The target was a HipA N-terminal subdomain 1 domain-containing protein from Microvirga, possibly represented here by a single domain. The binding site lay across its β-strands and adjoining loops, where aliphatic side chains mixed with serines and acidic residues. The binder was a nanobody, numbered sequentially along its chain. All structures and binding outcomes below came from prediction, not from experiment.

Target sequence: MTYSLTKLAIGSYDLWLDGKIIGSVVKGGSKDAPIWIAELLVNAPKQLPSPFTRAEYEFTTLGEVRKWLGLPVDSES

Starting nanobody: QVQLQESGGGLVQAGGSLRLSCAASGSDISGAKVTWYRQAPGKQREWVATMYRSGIKLYASSVEGRFTLSRDNAKNTVYLQMNSLKPEDTAVYYCNLVANGSQYWGQGTQVTVSS

Structure prediction before any mutation:
């Protein structure tokens, strides 16, 4: 199982798992206190793909999201 | 099956307002991402705004400050309030819903802004 992110706009990514769009990674919060949310787009959260154990997780940076999903951390951004 | 029905389009004078609705059936919008796109004749489809599952709202720079998303989970509907409309906003507006590994499109609603 391999996750991927496709950038849609500044601060917005589609989250793919094995060729299916399953979620989003999106920046929120304020300029001074940004957050990143990884969310699964499911009606009922059962048998969620690792590392998800619930539908939404909050992170401080996109790099933390990438690391948590097992993706390369982009050192240039 | 999931179906989307856009409504609220029409003819309006520049500077006017319209409220578009995207009503969903067969899927709960509280677990979904809902996006508005628009397409004018002869142009590529343009992203307008997205309501994320979390409630985060993002807007294209061309509409930010004029358009506002909202969501009514009881009616299973996402709204796009469009204020200070310009002739450049003239297009067919489409609703897109992503949930449970699939995406769905509405048929579109025409918005025409006259000068």
């Amino acid at each position: 199982m391999t996750y991927s992110l496709t950038k849609l706009a500044i601060g917005s990514y589609d989250l793919w798992l094995d060729g299916k769009i399953i979620g989003s990674v999106v920046k929120g919060g304020s300029k001074d206190a940004p957050i990143w949310i990884a969310e699964l787009l499911v009606n009922a959260p059962k048998q969620l793909p690792s590392p998800f154990t619930r539908a939404e997780y909050e992170f401080t940076t996109l790099g933390e999201v990438r690391k948590w999903l097992g993706l390369p951390v982009d050192s240039e951004s | 099956q999931v179906q989307l029905q856009e409504s609220g389009g029409g003819l309006v004078q520049a500077g006017g307002s319209l409220r578009l609705s995207c009503a969903a059936s067969g899927s709960d919008i509280s677990g979904a991402k809902v996006t508005w796109y628009r397409q004018a004749p002869g142009k590529q489809r343009e992203w307008v705004a997205t309501m994320y599952r979390s409630g985060i709202k993002l807007y294209a720079s061309s509409v930010e400050g004029r358009f506002t998303l909202s969501r009514d989970n009881a009616k299973n509907t996402v709204y796009l309030q469009m204020n200070s409309l310009k002739p450049e906003d003239t297009a067919v507006y489409y609703c897109n819903l992503v949930a449970n590994g699939s995406q769905y499109w509405g048929q579109g609603t025409q918005v025409t802004v006259s000068s």

Each design was made from, and compared with, the best one so far, called the working design.

## Design 1: position 53

The first mutation put alanine in place of Arg53, a CDR2 residue that formed a salt bridge with target Glu56, lay against Glu39 and Ala55, and hydrogen-bonded to Glu39 and the backbone of Leu40 and Val42. The design ranked far lower and had no reliable pose. A methyl group presumably could not replace arginine's reach, charge and hydrogen-bond donors.

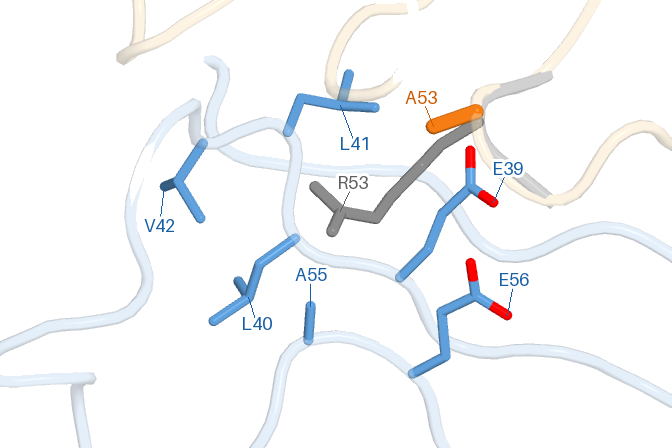
Alanine (orange) in place of Arg53 (gray), overlaid on the earlier pose, with target residues including Glu39, Leu40, Val42 and Glu56 in blue. The close-ups each come from a single predicted structure, whose polar contacts are dashed; the discussion ignores those that don't recur across predictions.

## Design 2: positions 56 and 99

Histidine went in place of Ile56, which rested on target Val26 and Ile37, and aspartate in place of Ala99, which grazed target Leu41. The pair was predicted to impair binding severely, and the pose became uncertain. Both mutations brought polar groups to greasy surfaces, so either could have been responsible.

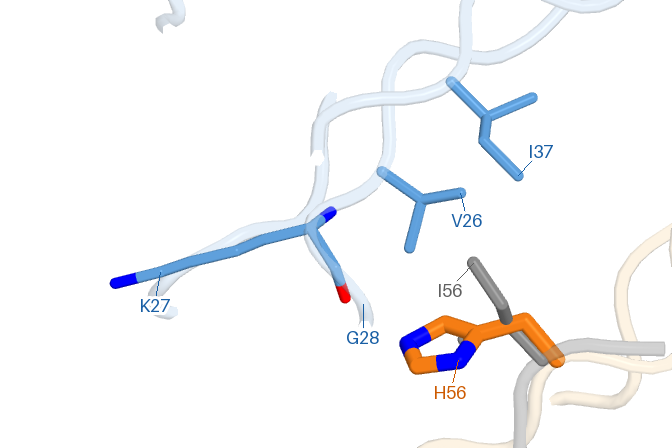
Histidine in place of Ile56, overlaid on the earlier pose near target Val26 and Ile37.

## Design 3: position 52

Histidine was tested in place of Tyr52, which hydrogen-bonded to target Ser12 and lay over Ser24, Val26 and Glu39. It ranked higher and became the working design. His52 hydrogen-bonded to Ser12, Ser24 and Glu39 while still touching Val26; the binder's Arg53 also gained contact with target Leu41, and its Leu58 with Ser12. A ring without tyrosine's protruding hydroxyl may have fitted better.

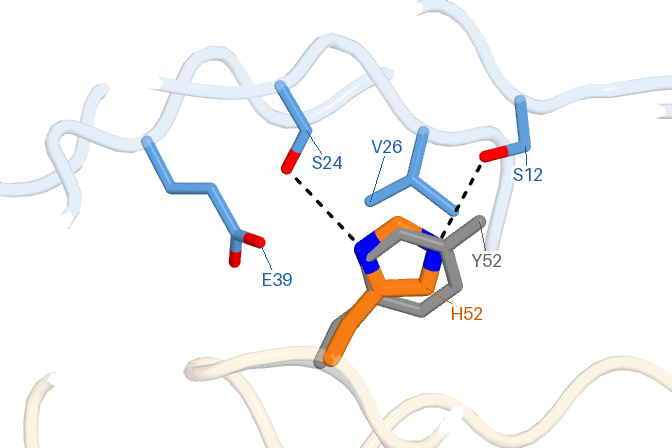
Histidine in place of Tyr52, with target Ser12, Ser24, Val26 and Glu39.

## Design 4: positions 28, 54 and 103

This design had asparagine in place of Asp28, threonine in place of Ser54 and tyrosine in place of Gln103. On the target, Asp28 had made a backbone hydrogen bond to Asn43, Ser54 had bonded to Glu39 and touched Ile37, and Gln103 had rested on Ile21. The ranking fell sharply.

The pose shifted, with Tyr103 contacting target Leu41 and Val42 while Asn28 and Thr54 found no stable partner. Hydrogen bonds from Gly31 to target Val42, His52 to Ser24 and Arg53 to Glu39 disappeared, probably outweighing the new contacts.

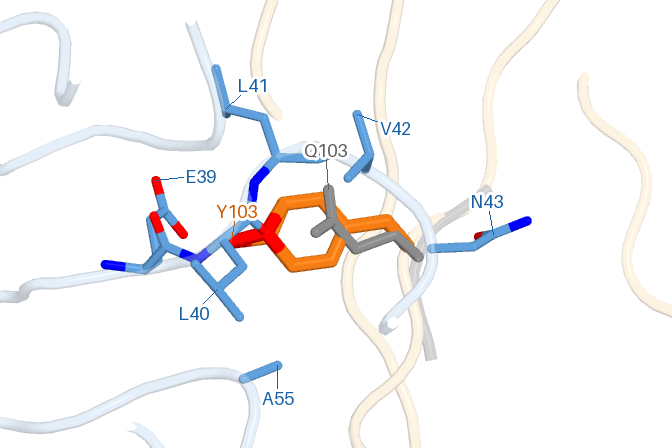
Tyrosine in place of Gln103 near target Leu41 and Val42, with the old binder overlaid on the new pose.

## Design 5: positions 50, 54 and 56

Glutamate was placed at Thr50, which touched target Leu8, with tyrosines in place of Ser54, beside target Glu39, and Ile56, on target Val26 and Ile37. The combination was predicted to be very harmful and gave no dependable pose. Charge against a leucine and crowding in CDR2 were both plausible causes.

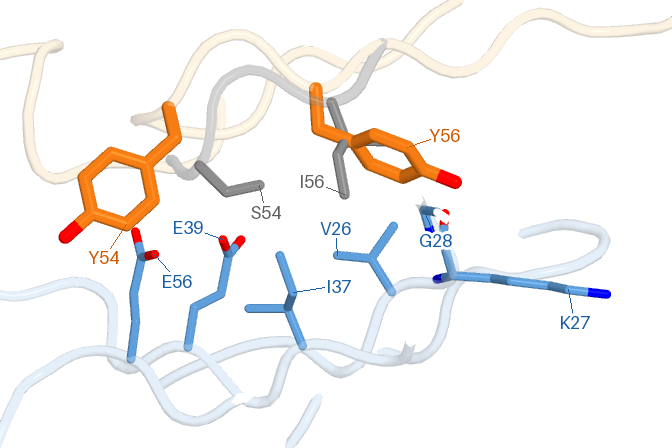
Tyrosines in place of Ser54 and Ile56, overlaid on the earlier pose near target Val26, Ile37 and Glu39.

## Design 6: positions 52, 98 and 99

Arginine stood in place of His52, the partner of target Ser12, Ser24 and Glu39. In CDR3, tyrosine replaced Val98, which lay on target Ile21 and Leu41, and leucine replaced Ala99, at the edge of Leu41. This design ranked much lower, with an unresolved pose. Every mutation added bulk, which may have overfilled the interface.

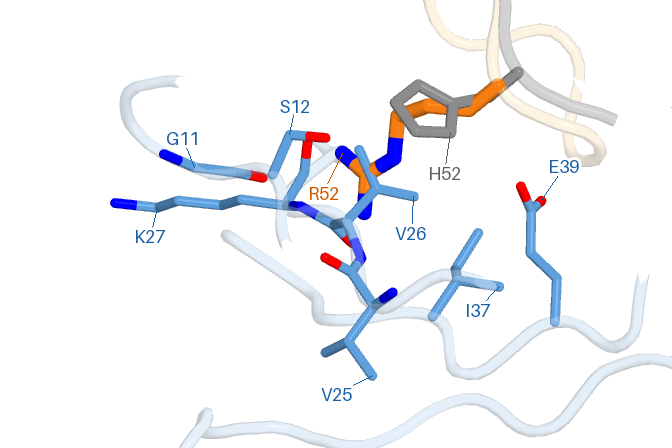
Arginine in place of His52, overlaid on the earlier pose near target Ser12, Val26 and Glu39.

## Design 7: positions 31 and 53

Serines went in place of Gly31, whose backbone bonded to that of target Val42, and Arg53, which engaged target Glu39, Leu41 and Glu56. Predicted binding was greatly impaired, and no convincing pose emerged. Given the alanine result, losing Arg53 was the likelier cause.

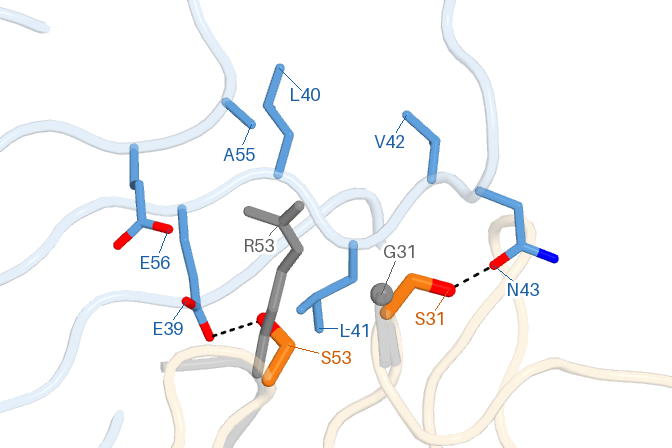
Serines in place of Gly31 and Arg53, with target Glu39, Leu41, Val42 and Glu56.

## Design 8: position 31

Lysine was tried in place of Gly31, the backbone partner of target Val42. The mutation was predicted to be harmless but no improvement, and was not kept. Lys31 lay along target Val42 and Asn43 and bonded to the Asn43 backbone, while the binder's Asp28 and Asn100 each lost a hydrogen bond to Asn43. Gains and losses apparently balanced.

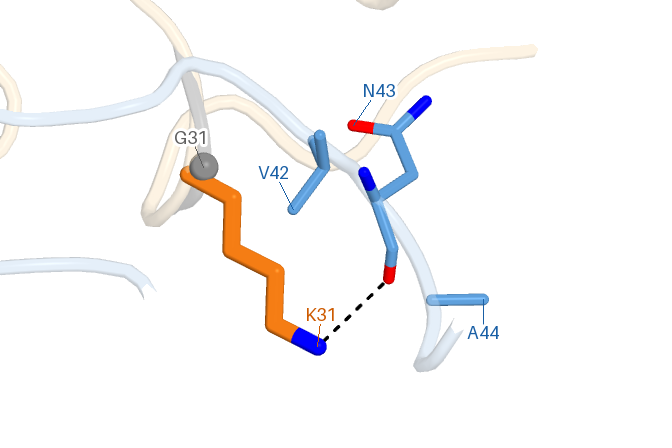
Lysine in place of Gly31, with target Val42, Asn43 and Ala44.

## Design 9: positions 54 and 56

Prolines were introduced in place of Ser54, which bonded to target Glu39, and Ile56, which covered target Val26 and Ile37. The design ranked far lower and could not be placed with confidence. Proline lacks a backbone NH and restricts the chain, so it may have removed the backbone bond to Glu39 or distorted CDR2.

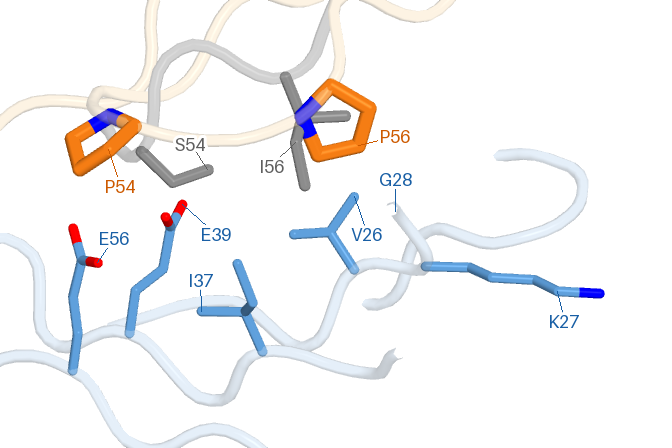
Prolines in place of Ser54 and Ile56, overlaid on the earlier pose near target Val26, Ile37 and Glu39.

## Design 10: positions 50 and 58

Tryptophan in place of Thr50, next to target Leu8, was combined with histidine in place of Leu58, which touched target Ser12 and Val26. Together they were predicted to be strongly harmful, leaving the pose in doubt. The indole may have been too large, or histidine too polar for Val26.

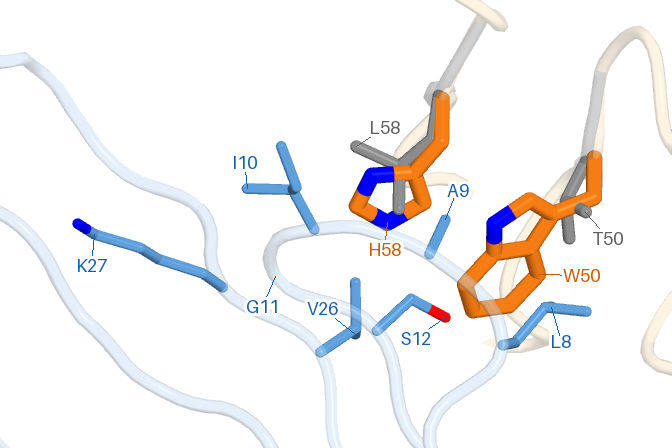
Tryptophan in place of Thr50 and histidine in place of Leu58, overlaid on the earlier pose near target Leu8, Ser12 and Val26.

## Design 11: positions 53 and 99

Here tyrosine went in place of Arg53, the salt-bridge partner of target Glu56, and threonine in place of Ala99, which only brushed target Leu41. The ranking dropped steeply, and no reliable pose remained. Tyrosine probably could not reproduce arginine's polar interactions, although Thr99 may have contributed.

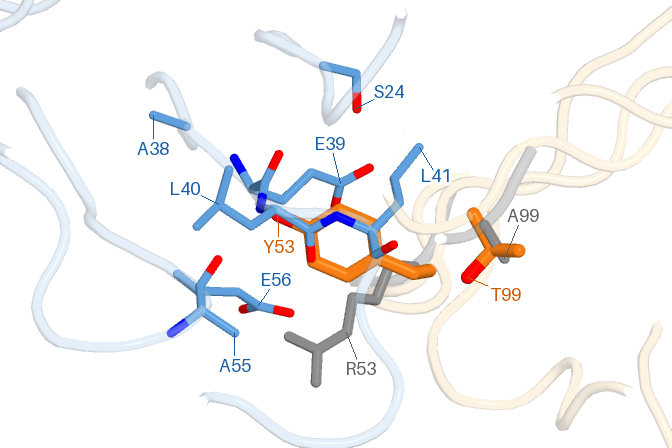
Tyrosine in place of Arg53 and threonine in place of Ala99, overlaid on the earlier pose near target Glu39, Leu41 and Glu56.

## Design 12: positions 58, 101 and 102

Threonine was put in place of Leu58, which lay on target Ser12 and Val26. Serine replaced Gly101 and aspartate replaced Ser102, both at the fringe of target Ile21. These mutations were predicted to impair binding substantially.

Thr58 hydrogen-bonded to Ser12 but left Val26, Ser101 stayed marginal, and Asp102 made no lasting contact. Lys33 gained a bond to the target Gly23 backbone, but bonds from Asp28 to target Asn43, Gly31 to Val42 and His52 to Glu39 were lost, suggesting a disturbance across the interface.

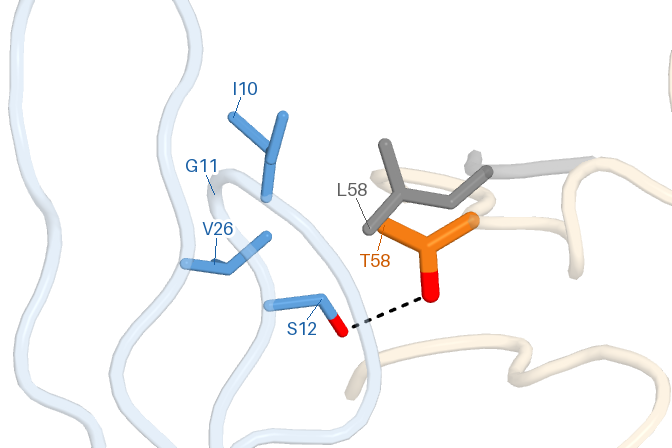
Threonine in place of Leu58, with target Ser12 and Val26.

## Design 13: position 27

Asparagine was tested in place of Ser27, a CDR1 residue in slight contact with target Asn43. The ranking was essentially unchanged, and the mutation was set aside. Asn27 hydrogen-bonded to Asn43, but such a peripheral bond probably offered little over bonding to water.

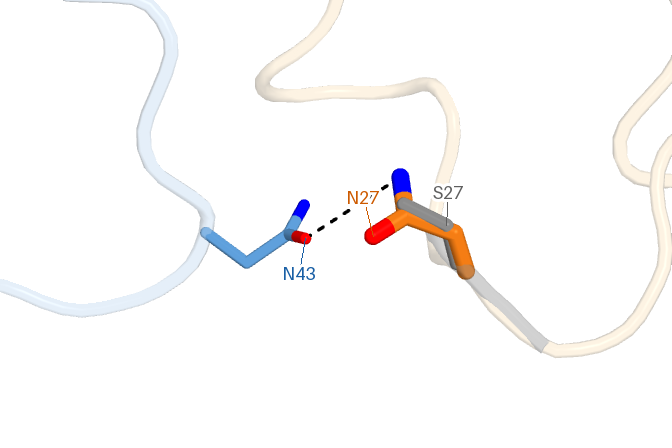
Asparagine in place of Ser27, with target Asn43.

## Design 14: positions 31 and 33

Serine went in place of Gly31, which bonded to the target Val42 backbone, and arginine in place of Lys33, which paired with target Asp14 and touched Leu41. The pair was predicted to improve binding, and both entered the working design.

Arg33 kept lysine's contacts and added a hydrogen bond to target Ser24, while Ser31 bonded to Asn43 instead of Val42. His52 lost its bond to Ser24, and Asp28 and Asn100 each lost one to Asn43. Arginine's broader charged group may have helped, but neither mutation was tested alone.

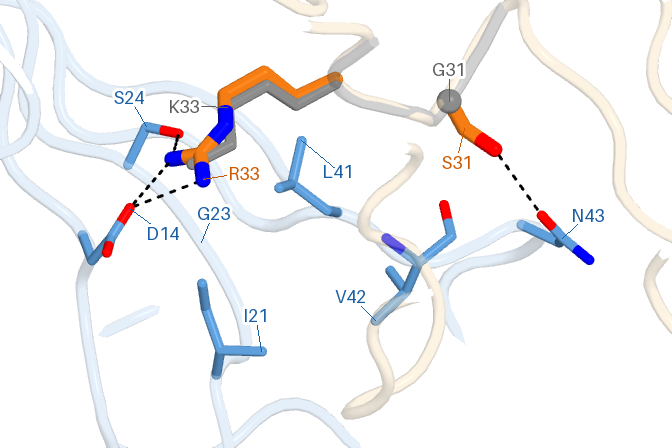
Serine in place of Gly31 and arginine in place of Lys33, with target Asp14, Ser24, Leu41 and Asn43.

## Design 15: positions 28, 52 and 54

This design carried valine in place of Asp28, now only near the edge of target Asn43; phenylalanine in place of His52, which bonded to target Ser12 and Glu39; and alanine in place of Ser54, also bonded to Glu39. It ranked higher and became the working design.

Phe52 spread over target Leu8, Ser12, Ser24, Val26 and Glu39, Ala54 preserved the backbone bond to Glu39, and Val28 had no consistent contact. Arg33 reached target Leu8, while Leu58 left Ser12. Broader packing may have outweighed the lost side-chain hydrogen bonds, though the individual contributions were not separated.

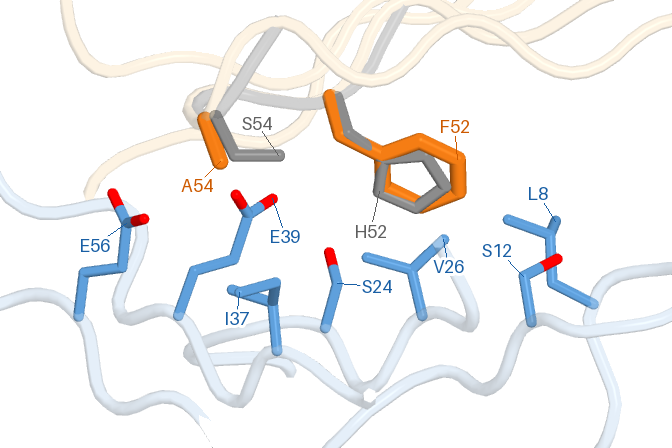
Phenylalanine in place of His52 and alanine in place of Ser54, with target Leu8, Ser12, Ser24, Val26 and Glu39.

## Design 16: positions 33 and 100

Lysine returned in place of Arg33, which contacted target Leu8, Asp14, Ser24 and Leu41. Glutamate went in place of Asn100, which bonded to the backbone of target Leu41 and Asn43. The predicted effect was very harmful, with no trustworthy pose. Because lysine had served in earlier designs, suspicion fell mainly on Glu100, which cannot donate a hydrogen bond as asparagine's amide can.

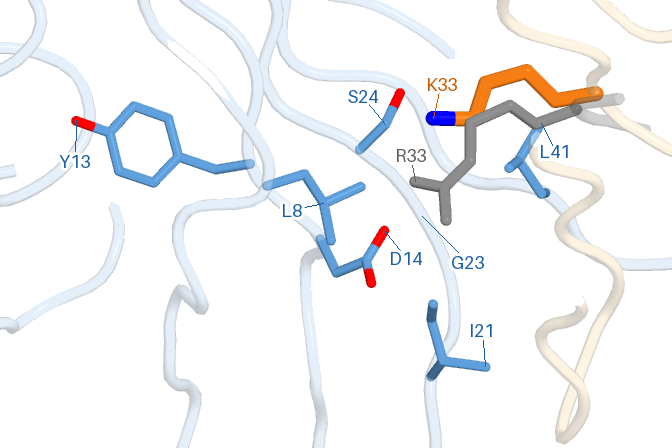
Lysine in place of Arg33, with target Leu8, Asp14, Ser24 and Leu41.

## Design 17: positions 50 and 53

Asparagine in place of Thr50, now just grazing target Leu8, accompanied tyrosine in place of Arg53, which bonded to target Glu39 and the Leu40 and Val42 backbone. The design ranked much lower, and its pose was uncertain. As before, the loss of arginine's hydrogen-bond donors was the likeliest explanation.

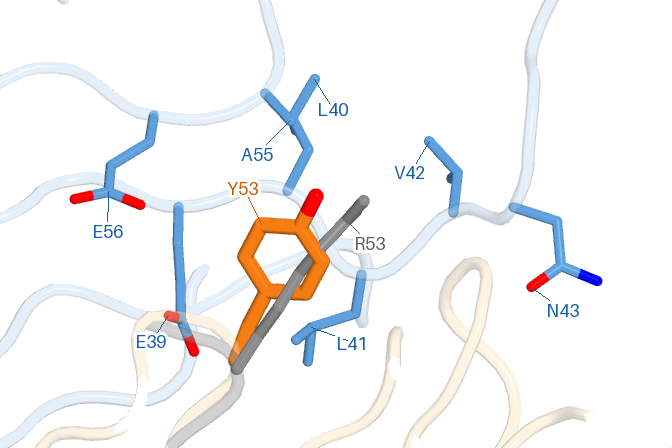
Tyrosine in place of Arg53, overlaid on the earlier pose near target Glu39, Leu40 and Val42.

## Design 18: positions 52 and 103

Arginine was put in place of Phe52, which spanned target Leu8, Ser12, Ser24, Val26 and Glu39, and valine in place of Gln103, on target Ile21. A large impairment of binding was predicted, without a credible pose. A flexible cation between the binder's Arg33 and Arg53 may have been a poor substitute for a ring, though Val103 could have shared the blame.

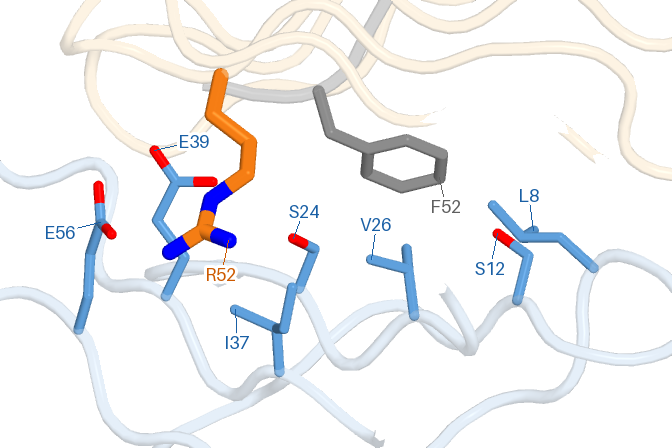
Arginine in place of Phe52, with target Leu8, Ser12, Ser24, Val26 and Glu39.

## Design 19: position 56

Phenylalanine was tried in place of Ile56, which sat on target Val26 and Ile37. It ranked lower and was not adopted. Phe56 kept those contacts and also reached target Gly28 and Ile35, so the contacts did not explain the decline.

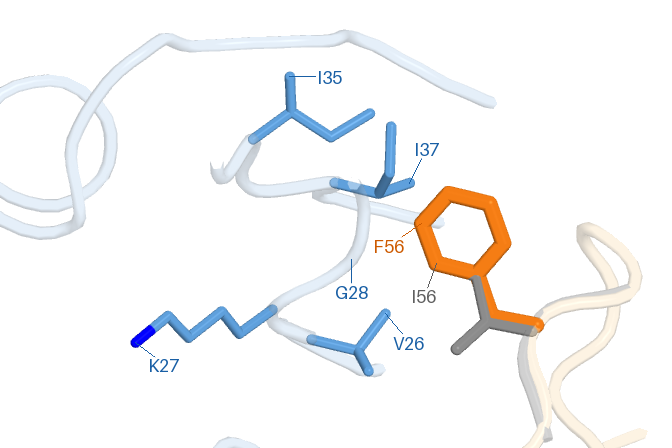
Phenylalanine in place of Ile56, with target Val26, Gly28, Ile35 and Ile37.

## What the predictions favored

Design 15 was the best overall. It carried Val28, Ser31, Arg33, Phe52 and Ala54, ranked far higher than the starting nanobody, and had a confidently predicted interface.

Final nanobody: QVQLQESGGGLVQAGGSLRLSCAASGSVISSARVTWYRQAPGKQREWVATMFRAGIKLYASSVEGRFTLSRDNAKNTVYLQMNSLKPEDTAVYYCNLVANGSQYWGQGTQVTVSS

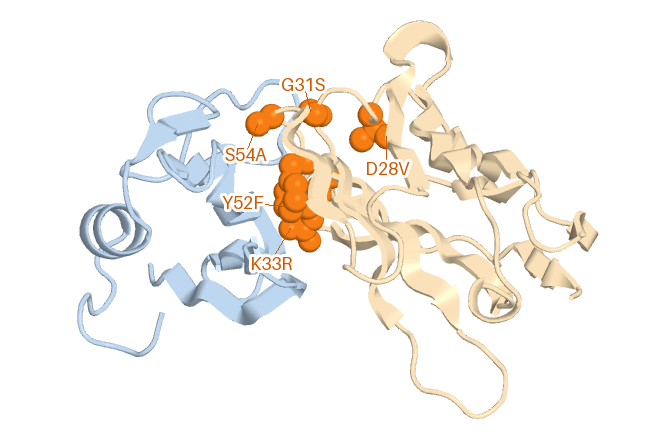
The final complex, with the target pale blue, the binder pale orange and side chains differing from the start as orange spheres.

The predictions favored arginine at binder position 53, bonding to target Glu39 and the Leu40 and Val42 backbone, and a positive residue at 33, facing target Asp14. Position 52 suited a ring, with phenylalanine in the best design. Position 54 suited a small residue that preserved the backbone bond to Glu39.

Around this center, the favored design used aliphatic residues: Ile56 and Leu58 on the target's Val26 and Ile37 patch, and Val98 on target Ile21 and Leu41. Asn100 held the target backbone at Leu41 and Asn43, while positions 27 and 31 tolerated some change.

The predictions argued most clearly against replacing Arg53 or exchanging Ile56 for a ring. On evidence from combined mutations only, they also disfavored arginine at 52, bulk or proline at 54, and new acidic residues in CDR3.